The site on A-type ATP synthase subunit F, from Archaea, poses a mixed chemical problem. Hydrophobic side chains lie among acidic, basic and polar ones, across strands, loops and a helix. A binder must shield the oily groups from water while compensating any polar group it buries. The binder here is a nanobody of 118 residues. Every structure is computed, and each change in binding is a prediction rather than a measurement.

Target sequence: MAGMEIVAIGDRDTVIGFKLAGVSSAFEVDDPESAKRILKDVFQMQNVGVVIITEKLADQIRAFIERLTESADLPILIEVPDKTGPKGGPDPIQALIKKAVGIEIKI

Starting nanobody: QVQLVEYGGGSVQAGGYLRLSCVASGSISSFNLMGWYRQAPGKERELVASILSGGGTSYADSVKGRFTISRDNAKNTVYLQMNSLKPEDTAVYYCAAAGPGSSYYDYWGQGTQVTVSS

Co-folded model of the target and the binder:
């Protein structure tokens, strides 16, 4: 994933968690129409490798996501719970990315 | 209050080049998404290029290979390098940005004229 950007889309707590983990483009979104607009734009971009979206938003736009991912190899779409555990736990963001892309990330 | 100000517009002969810049000022220091739109007389405003804060980019088919978007996040500035200009590129060019926590272009500059003569 060298040279590829990760984009996050979710509620405020999710966005804060991903920004702390180093995701530079994190969109705070609470409605399905805004999520669709961002996804459409991001899926047309170069150098975006992973899009992370909360399950709550993804569930509201399932048909849209299916169409979007059907036509593109990248970016990879990862769904996460609405809240991420930013303290004291394992690195859940790296674990989720590793699962989605099949890459072991050494810390 | 956020302000976007475009610089670098002007007149040039076909085959020439221009570099536009757009400086964001005011109370906002960063944007997830910045971009350039253009509007020719009698036409709808169209997206030319966009760039994410992490470097992801998109270009209109009509400018791919000729235009390059870049940004300097520390200066809240986005650039558009326009090479191999054609008369069809004549338009008012607008800078746009999505504010913090926004997924939509909320901020727009006043526009700068680019004129390409044959």
């Amino acid at each position: 994933m060298a040279g590829m950007e990760i984009v996050a889309i979710g509620d405020r707590d999710t966005v804060i968690g991903f920004k702390l983990a180093g995701v530079s483009s994190a969109f705070e979104v609470d409605d399905p129409e805004s999520a669709k607009r961002i996804l459409k734009d991001v899926f047309q971009m170069q150098n975006v490798g992973v899009v992370i979206i909360t399950e709550k938003l993804a569930d509201q736009i399932r048909a849209f996501i299916e169409r979007l991912t059907e036509s593109a190899d990248l970016p990879i779409l990862i769904e996460v719970p609405d809240k991420t555990g930013p303290k004291g736990g394992p690195d859940p963001i790296q674990a989720l990315i590793k699962k989605a892309v099949g890459i072991e990330i050494k810390i | 209050q956020v302000q976007l100000v475009e610089y670098g517009g002007g007149s040039v002969q076909a085959g020439g080049y221009l570099r536009l810049s757009c400086v964001a000022s005011g109370s906002i220091s960063s944007f997830n998404l910045m971009g350039w739109y253009r509007q020719a007389p009698g036409k709808e405003r169209e997206l030319v290029a966009s760039i994410l804060s992490g470097g992801g980019t998109s270009y209109a088919d009509s400018v791919k290979g000729r235009f390059t978007i870049s940004r300097d996040n520390a200066k809240n500035t986005v650039y558009l390098q326009m090479n191999s200009l054609k008369p069809e590129d004549t338009a008012v060019y607008y800078c746009a940005a999505a504010g913090p926590g926004s997924s939509y272009y909320d901020y727009w500059g006043q526009g700068t004229q680019v004129t390409v003569s044959s």

Numbering runs sequentially along each chain, not by an antibody scheme. Each candidate is made from, and compared with, the best design so far, called the baseline.

## Candidate 1: Gly56→Arg

What happens when Gly56→Arg puts a long, positive side chain into the binder's CDR2 loop?

The edit is predicted to be severely damaging, and the baseline stays. The Gly56 backbone hydrogen-bonds to target Glu5, whereas the arginine variant has no reliably modelled binding position. An opposite charge nearby is evidently not enough; the loop probably needs the small size or backbone freedom of glycine.

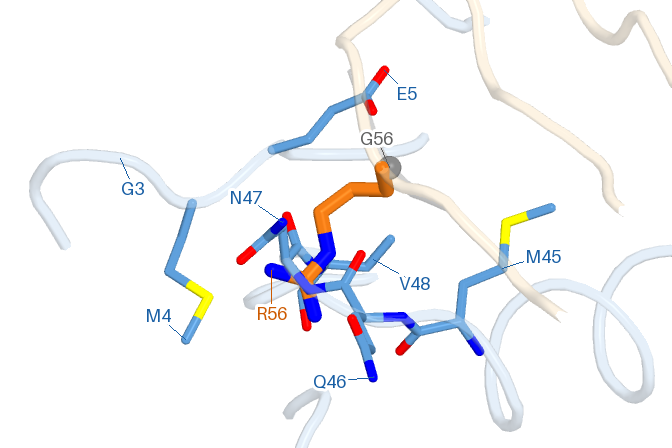
Gly56→Arg is overlaid on the baseline pose near target Glu5, Gln46 and Asn47, with the old residue gray, the new one orange and the target blue. The close-ups each come from a single predicted structure, whose polar contacts are dashed; the text counts only contacts that most of the models share.

## Candidate 2: Leu33→Met/Gly101→Arg

How does the binder respond to Leu33→Met/Gly101→Arg, in CDR1 and CDR3 respectively?

The pair is predicted to be tolerated, without a gain, and is not kept. Leu33 only grazes target Met45, while methionine rests against target Phe27. Arg101 lies against target Glu28, which glycine hardly reaches. More contact need not mean an improvement, perhaps because flexible side chains pay a price for being held still.

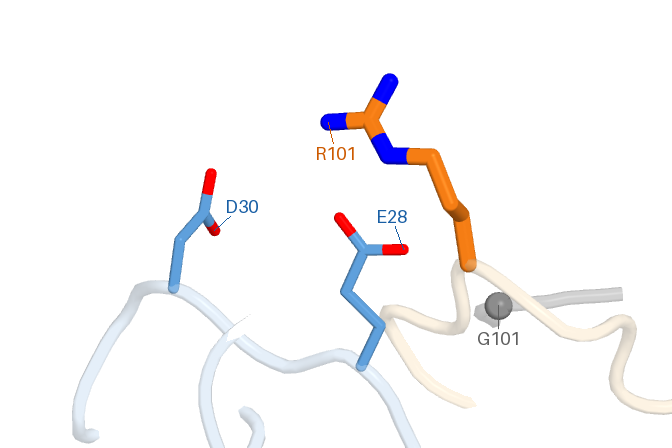
Gly101→Arg is shown with target Glu28 and Asp30.

## Candidate 3: Ser53→Arg/Gly101→Val

Does Ser53→Arg/Gly101→Val, enlarging residues in CDR2 and CDR3, make a difference?

Predicted binding is essentially unchanged, so the baseline stands. Like serine, Arg53 hydrogen-bonds to the backbone of target Ser24 and, through its own backbone, to target Ser25. It adds packing against Ser24, but Ser25 loses its bonds to the serine side chain and to binder Gly54. These changes may cancel. Val101, like glycine, only brushes target Glu28.

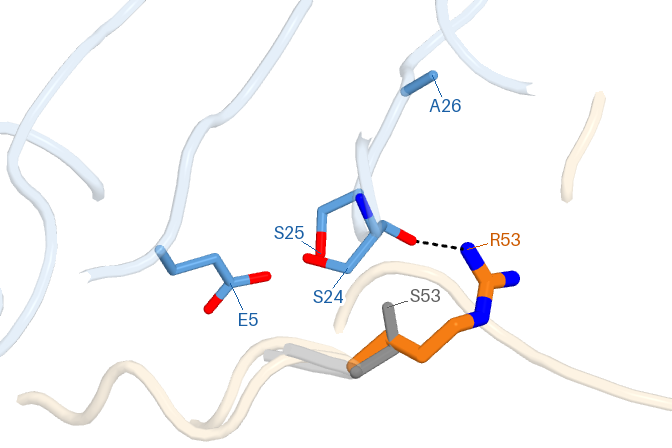
Ser53→Arg appears beside target Ser24, Ser25 and Ala26.

## Candidate 4: Ser58→Gly

What follows when Ser58→Gly removes a CDR2 side chain?

The modelled interface holds about level, and the edit is set aside. Serine's packing against target Met45 dwindles to a light touch. Elsewhere, binder Ser103 gains a hydrogen bond to target Ser34, and binder Gly54 loses its bond to target Ser25. The serine side chain seems to contribute little.

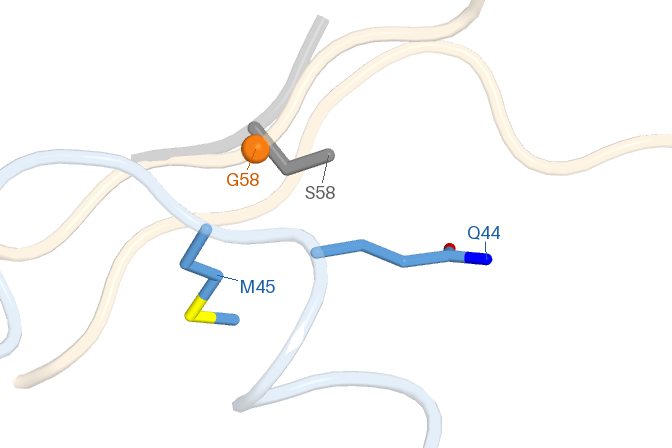
Ser58→Gly is shown with target Gln44 and Met45.

## Candidate 5: Leu52→Glu

How does an acid fare in place of a CDR2 leucine, as in Leu52→Glu?

This candidate is predicted to bind far more weakly and is dropped. Leu52 nestles against target Glu5, Phe27 and Met45; with glutamate, no dependable complex emerges. A carboxylate here would probably have to shed water beside hydrophobic groups while also facing the negative charge of Glu5.

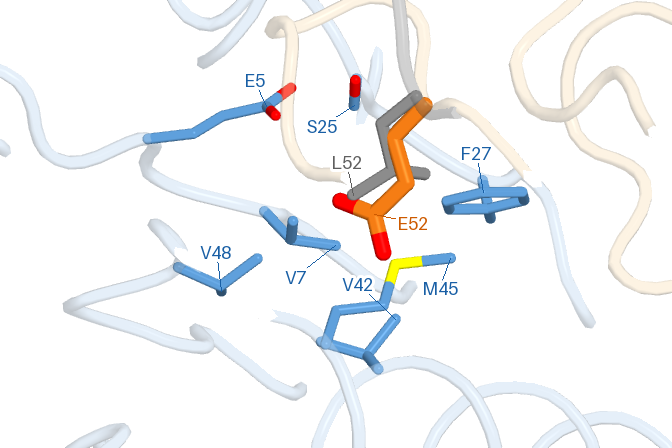
Leu52→Glu is overlaid on the baseline pose among target Glu5, Val7, Phe27 and Met45.

## Candidate 6: Ser58→Tyr

What does an aromatic ring do in CDR2, introduced by Ser58→Tyr?

The edit is predicted to be advantageous and enters the baseline. Serine reaches only target Met45, but tyrosine lies against Gln44 as well, and binder Leu52 gains contact with target Ser25. Since glycine makes little difference here, the likely benefit is that the broad ring covers surface that small residues leave open.

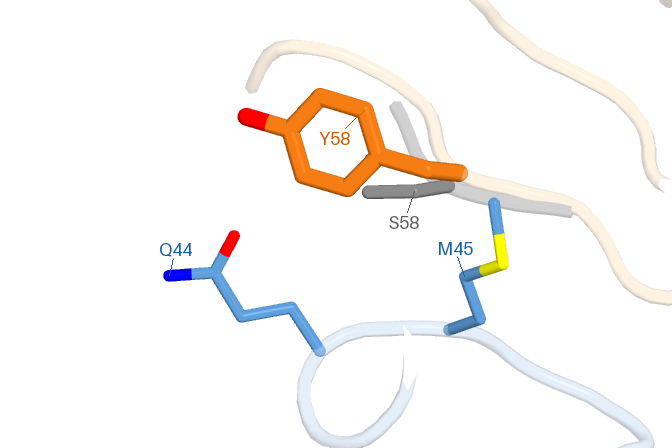
Ser58→Tyr is drawn beside target Gln44 and Met45.

## Candidate 7: Ser50→Asp

What is the effect of Ser50→Asp, at the start of CDR2?

The modelled interface deteriorates sharply, and serine stays. Ser50 makes only glancing contact with target Met45, yet the aspartate variant cannot be placed on the target with confidence. So slight a contact does not explain the loss, though a charge near a hydrophobic surface may be costly.

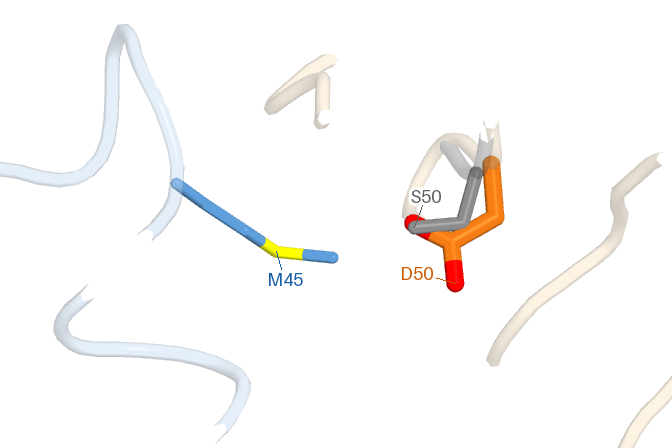
Ser50→Asp is overlaid on the baseline pose next to target Met45.

## Candidate 8: Leu33→Trp/Leu52→Lys

What comes of Leu33→Trp/Leu52→Lys, which gives CDR1 a large ring and CDR2 a positive charge?

Much weaker binding is predicted, and neither edit is kept. In the baseline, Leu33 skims target Met45, and Leu52 sits against target Glu5, Ser25, Phe27 and Met45. The variant has no trustworthy bound arrangement. As with glutamate, burying a charge at position 52 is a plausible cause, but the bulk of tryptophan could also be responsible.

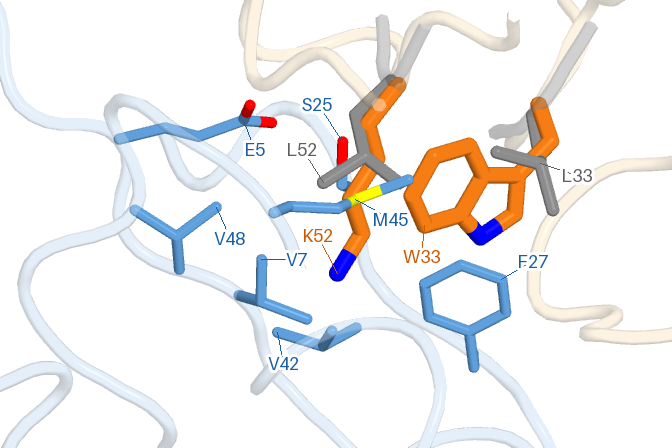
Leu33→Trp/Leu52→Lys is overlaid on the baseline pose near target Glu5, Ser25, Phe27 and Met45.

## Candidate 9: Gly54→Asp

How does CDR2 take the short acidic side chain of Gly54→Asp?

The edit is predicted to be highly damaging and is discarded. The Gly54 backbone hydrogen-bonds to target Glu5 and Ser25, and with aspartate the model no longer settles on a binding position. Repulsion from Glu5 is a reasonable inference, possibly compounded by the loss of glycine's flexibility.

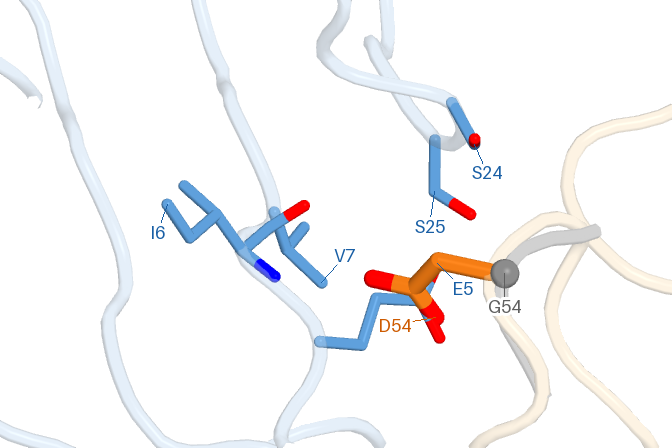
Gly54→Asp is overlaid on the baseline pose beside target Glu5, Ser24 and Ser25.

## Candidate 10: Ser53→Pro

What happens when Ser53→Pro constrains the CDR2 backbone?

The candidate is predicted to bind more tightly and becomes the baseline. Serine's hydrogen bonds to target Ser24 and Ser25 give way to packing of the proline ring against both. Binder Gly101 gains a backbone-to-backbone hydrogen bond with target Glu28, and binder Ser103 meets target Phe27 as binder Asn32 leaves it. Proline may hold the loop in a suitable shape, outweighing bonds that water could equally supply.

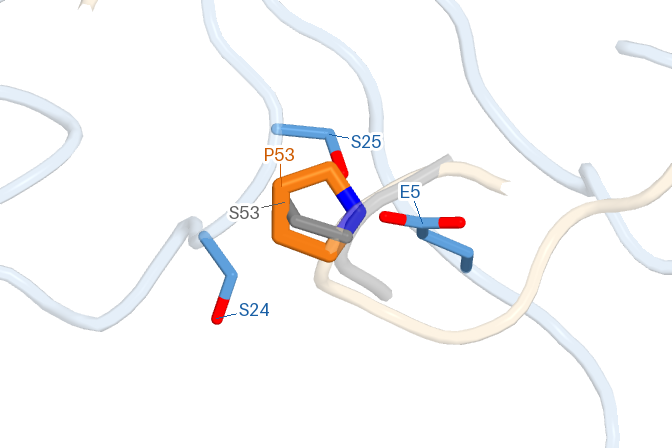
Ser53→Pro is shown with target Glu5, Ser24 and Ser25.

## Candidate 11: Gly101→Val

What does Gly101→Val do on its own in CDR3?

It is predicted to be tolerated but no better, so glycine remains. Valine keeps the backbone bond with target Glu28 and adds packing against target Val15 and Glu28, while binder Asn32 returns to target Phe27. Together with the earlier arginine and valine candidates, this suggests that the side chain here matters little.

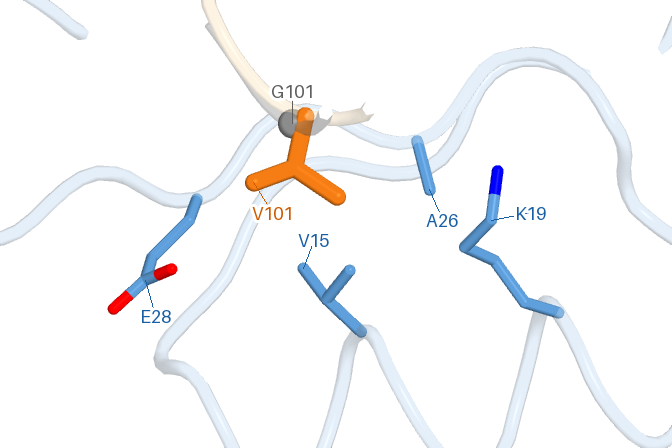
Gly101→Val appears with target Val15, Lys19, Ala26 and Glu28.

## Candidate 12: Leu33→Phe

How does Leu33→Phe, exchanging one hydrophobic CDR1 residue for another, turn out?

The modelled interface deteriorates greatly, and leucine is retained. In this baseline Leu33 leans on target Phe27; phenylalanine reaches both Phe27 and Met45. Binder Asn32 also regains Phe27, but CDR3 loses the Gly101 bond to target Glu28 and the Ser103 contact with Phe27. The rigid ring may displace CDR3, whereas the flexible methionine tolerated earlier could adapt.

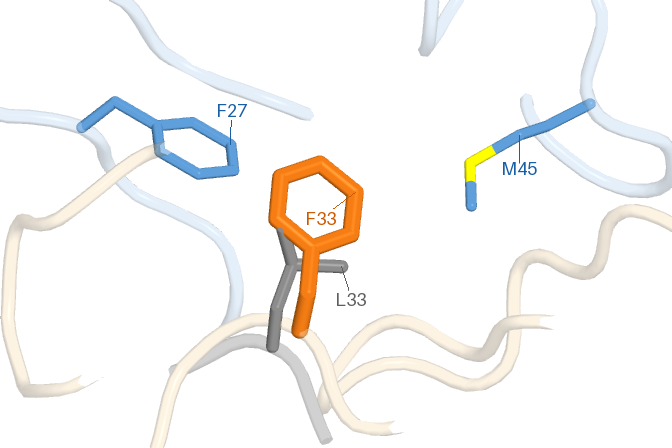
Leu33→Phe is drawn with target Phe27 and Met45.

## Candidate 13: Ser102→Asp/Ser103→Leu

What results from Ser102→Asp/Ser103→Leu, at adjacent CDR3 positions?

The pair is predicted to be very damaging and is left behind. Position 102 scarcely meets target Phe27 either way. Leu103 keeps serine's contacts with target Phe27 and Ile38 and adds Val29, but forfeits the hydrogen bond to target Arg37. Binder Asn32 trades its bond to target Ala26 for packing against Phe27, binder Leu33 leaves Phe27, and binder Gly54 loses target Ser25. Crowding may shift the whole interface, although neither edit can be singled out.

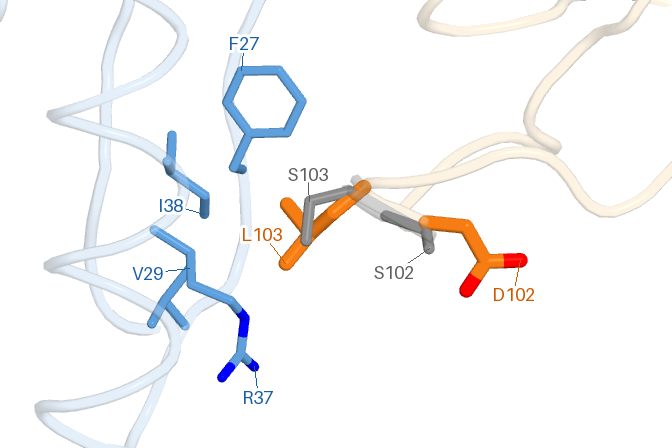
Ser102→Asp/Ser103→Leu is shown with target Phe27, Val29, Arg37 and Ile38.

## Candidate 14: Gly54→Lys/Gly55→Lys

How do neighbouring positive charges in CDR2 fare, with Gly54→Lys/Gly55→Lys?

The candidate is predicted to bind more weakly, so the glycines stay. Both lysines preserve the backbone bonds to target Glu5. Lys54 also lies against Glu5, and Lys55 touches target Gly3 and bonds through its backbone to target Asn47. However, target Ser25 loses its bond from position 54 and its contact with binder Leu52. Positive charge seems less disruptive here than aspartate, but side chains may still distort the loop.

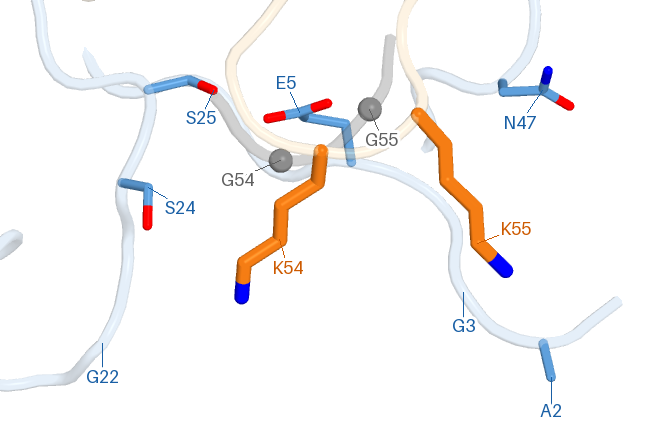
Gly54→Lys/Gly55→Lys appears near target Gly3, Glu5, Ser25 and Asn47.

## Candidate 15: Asn32→Phe/Tyr58→Arg

What is the net effect of Asn32→Phe/Tyr58→Arg, spanning CDR1 and CDR2?

Predicted binding is far weaker, and the baseline is unchanged. Arg58 retains tyrosine's packing against target Gln44 and Met45, adding a hydrogen bond to Gln44 and a salt bridge with target Asp41. Phe32, however, loses asparagine's bond to the target Ala26 backbone and finds no lasting partner. Binder Gly101 also lets go of target Glu28, and binder Ser103 of target Phe27 and Ile38. The contacts cast suspicion on Phe32, but no candidate isolates it.

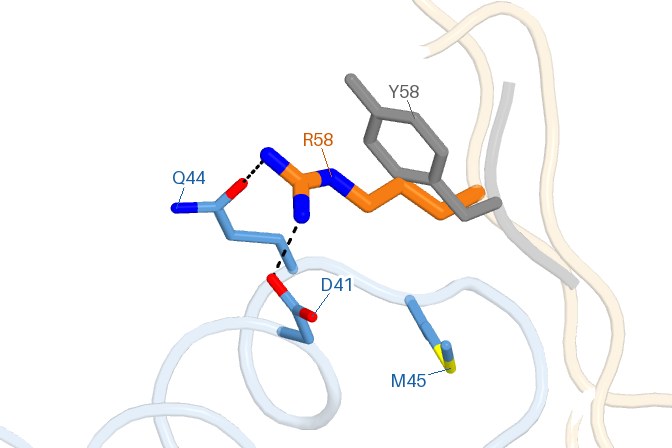
Tyr58→Arg is shown with target Asp41, Gln44 and Met45.

## Candidate 16: Leu52→Ala

What if Leu52→Ala shortens this CDR2 side chain while keeping it nonpolar?

The edit is predicted to be severely damaging and is not adopted. Leucine spans target Glu5, Ser25, Phe27 and Met45, whereas alanine yields no credible docked structure. Charge alone therefore cannot account for the results at this position: the site appears to need leucine's hydrophobic volume.

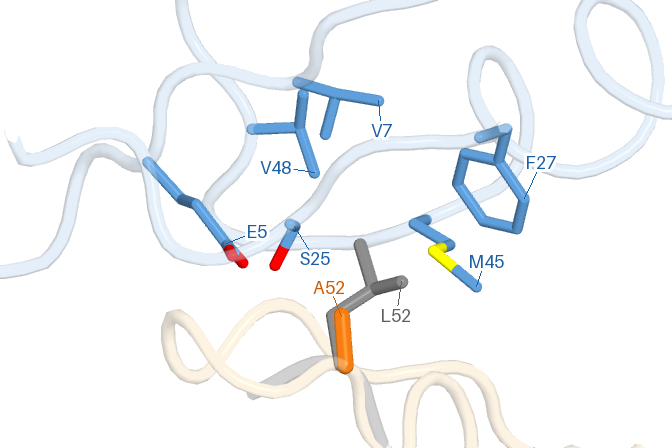
Leu52→Ala is overlaid on the baseline pose among target Glu5, Ser25, Phe27 and Met45.

## Candidate 17: Thr57→Ile/Tyr104→Glu

Where does Thr57→Ile/Tyr104→Glu lead, removing a hydroxyl from CDR2 and adding an acid to CDR3?

The modelled interface improves, and both edits join the baseline. Tyr104 hydrogen-bonds to target Ser34 and Arg37 and rests against Arg37; glutamate instead forms a salt bridge with that helical arginine. Ile57 keeps threonine's backbone pairing with target Gln46. Nearby, binder Gly55 gains a backbone bond to target Asn47, and binder Tyr59 settles against Gln46. The benefit could come from the charge pair, a better seated CDR2, or both.

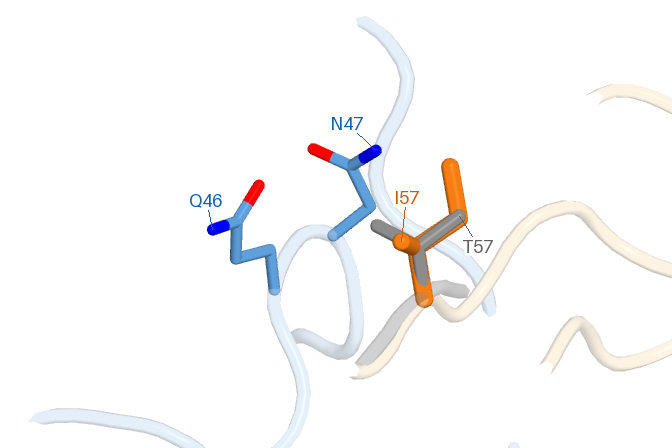
Thr57→Ile is drawn beside target Gln46 and Asn47.

## Candidate 18: Pro53→Gln

How does a flexible polar residue compare in CDR2, with Pro53→Gln?

This candidate is predicted to bind much more weakly, so proline stays. Glutamine makes a backbone hydrogen bond to target Ser25 but gives up the ring's packing against Ser24 and Ser25. Binder Leu33 loses target Phe27, and binder Gly55 its bond to target Asn47. As with serine, a hydrogen bond seems to be worth less here than proline's fit and rigidity.

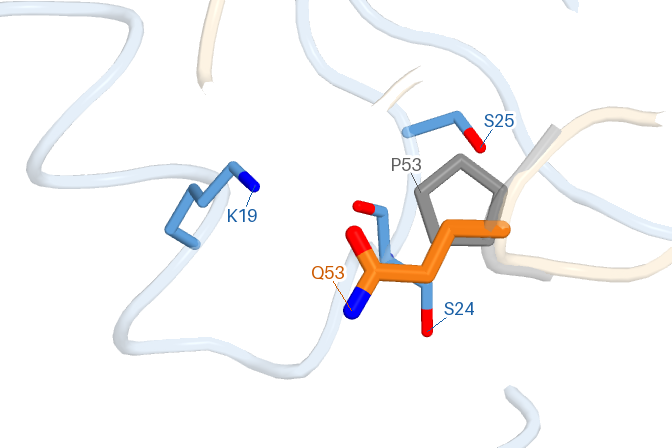
Pro53→Gln is shown with target Lys19, Ser24 and Ser25.

## What the target asks of a binder

The best design is candidate 17, carrying Ser53→Pro/Thr57→Ile/Ser58→Tyr/Tyr104→Glu. It is predicted to bind far more tightly than the starting nanobody, and its interface is modelled with confidence.

Its sequence: QVQLVEYGGGSVQAGGYLRLSCVASGSISSFNLMGWYRQAPGKERELVASILPGGGIYYADSVKGRFTISRDNAKNTVYLQMNSLKPEDTAVYYCAAAGPGSSEYDYWGQGTQVTVSS

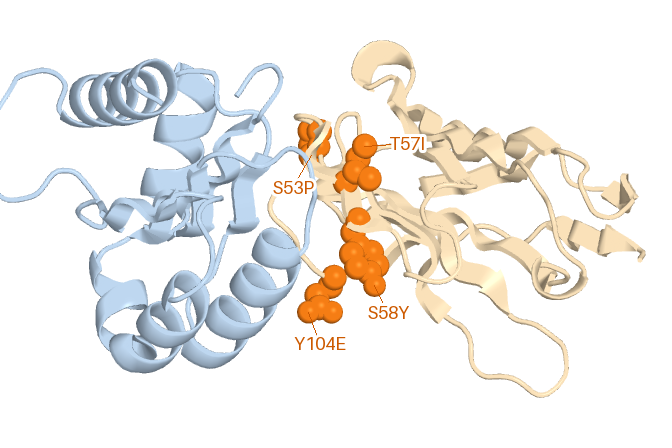
The whole final complex is shown with the target pale blue, the binder pale orange and the side chains that differ from the start as orange spheres.

The predictions favor an interface built around the binder's CDR2. Position 52 calls for leucine against target Phe27 and Met45, and position 53 for proline against target Ser24 and Ser25. Glycines at 54 to 56 present their backbone to target Glu5. Tyrosine is favored over serine at 58, although its packing is not among the final model's steady contacts.

Around this core, the models favor binder Asn32 bonded to the target Ala26 backbone, a non-aromatic hydrophobic residue at 33 and a small polar serine at 103. Glutamate at 104, facing target Arg37, is favored in combination with isoleucine at 57. Position 101 bonds through its backbone and accepts varied side chains.

The predictions argue against shrinking or charging binder position 52, placing an acid at 50 or 54, adding long side chains to the glycine run, and crowding target Phe27 with bulky groups whose new contacts come at the expense of others.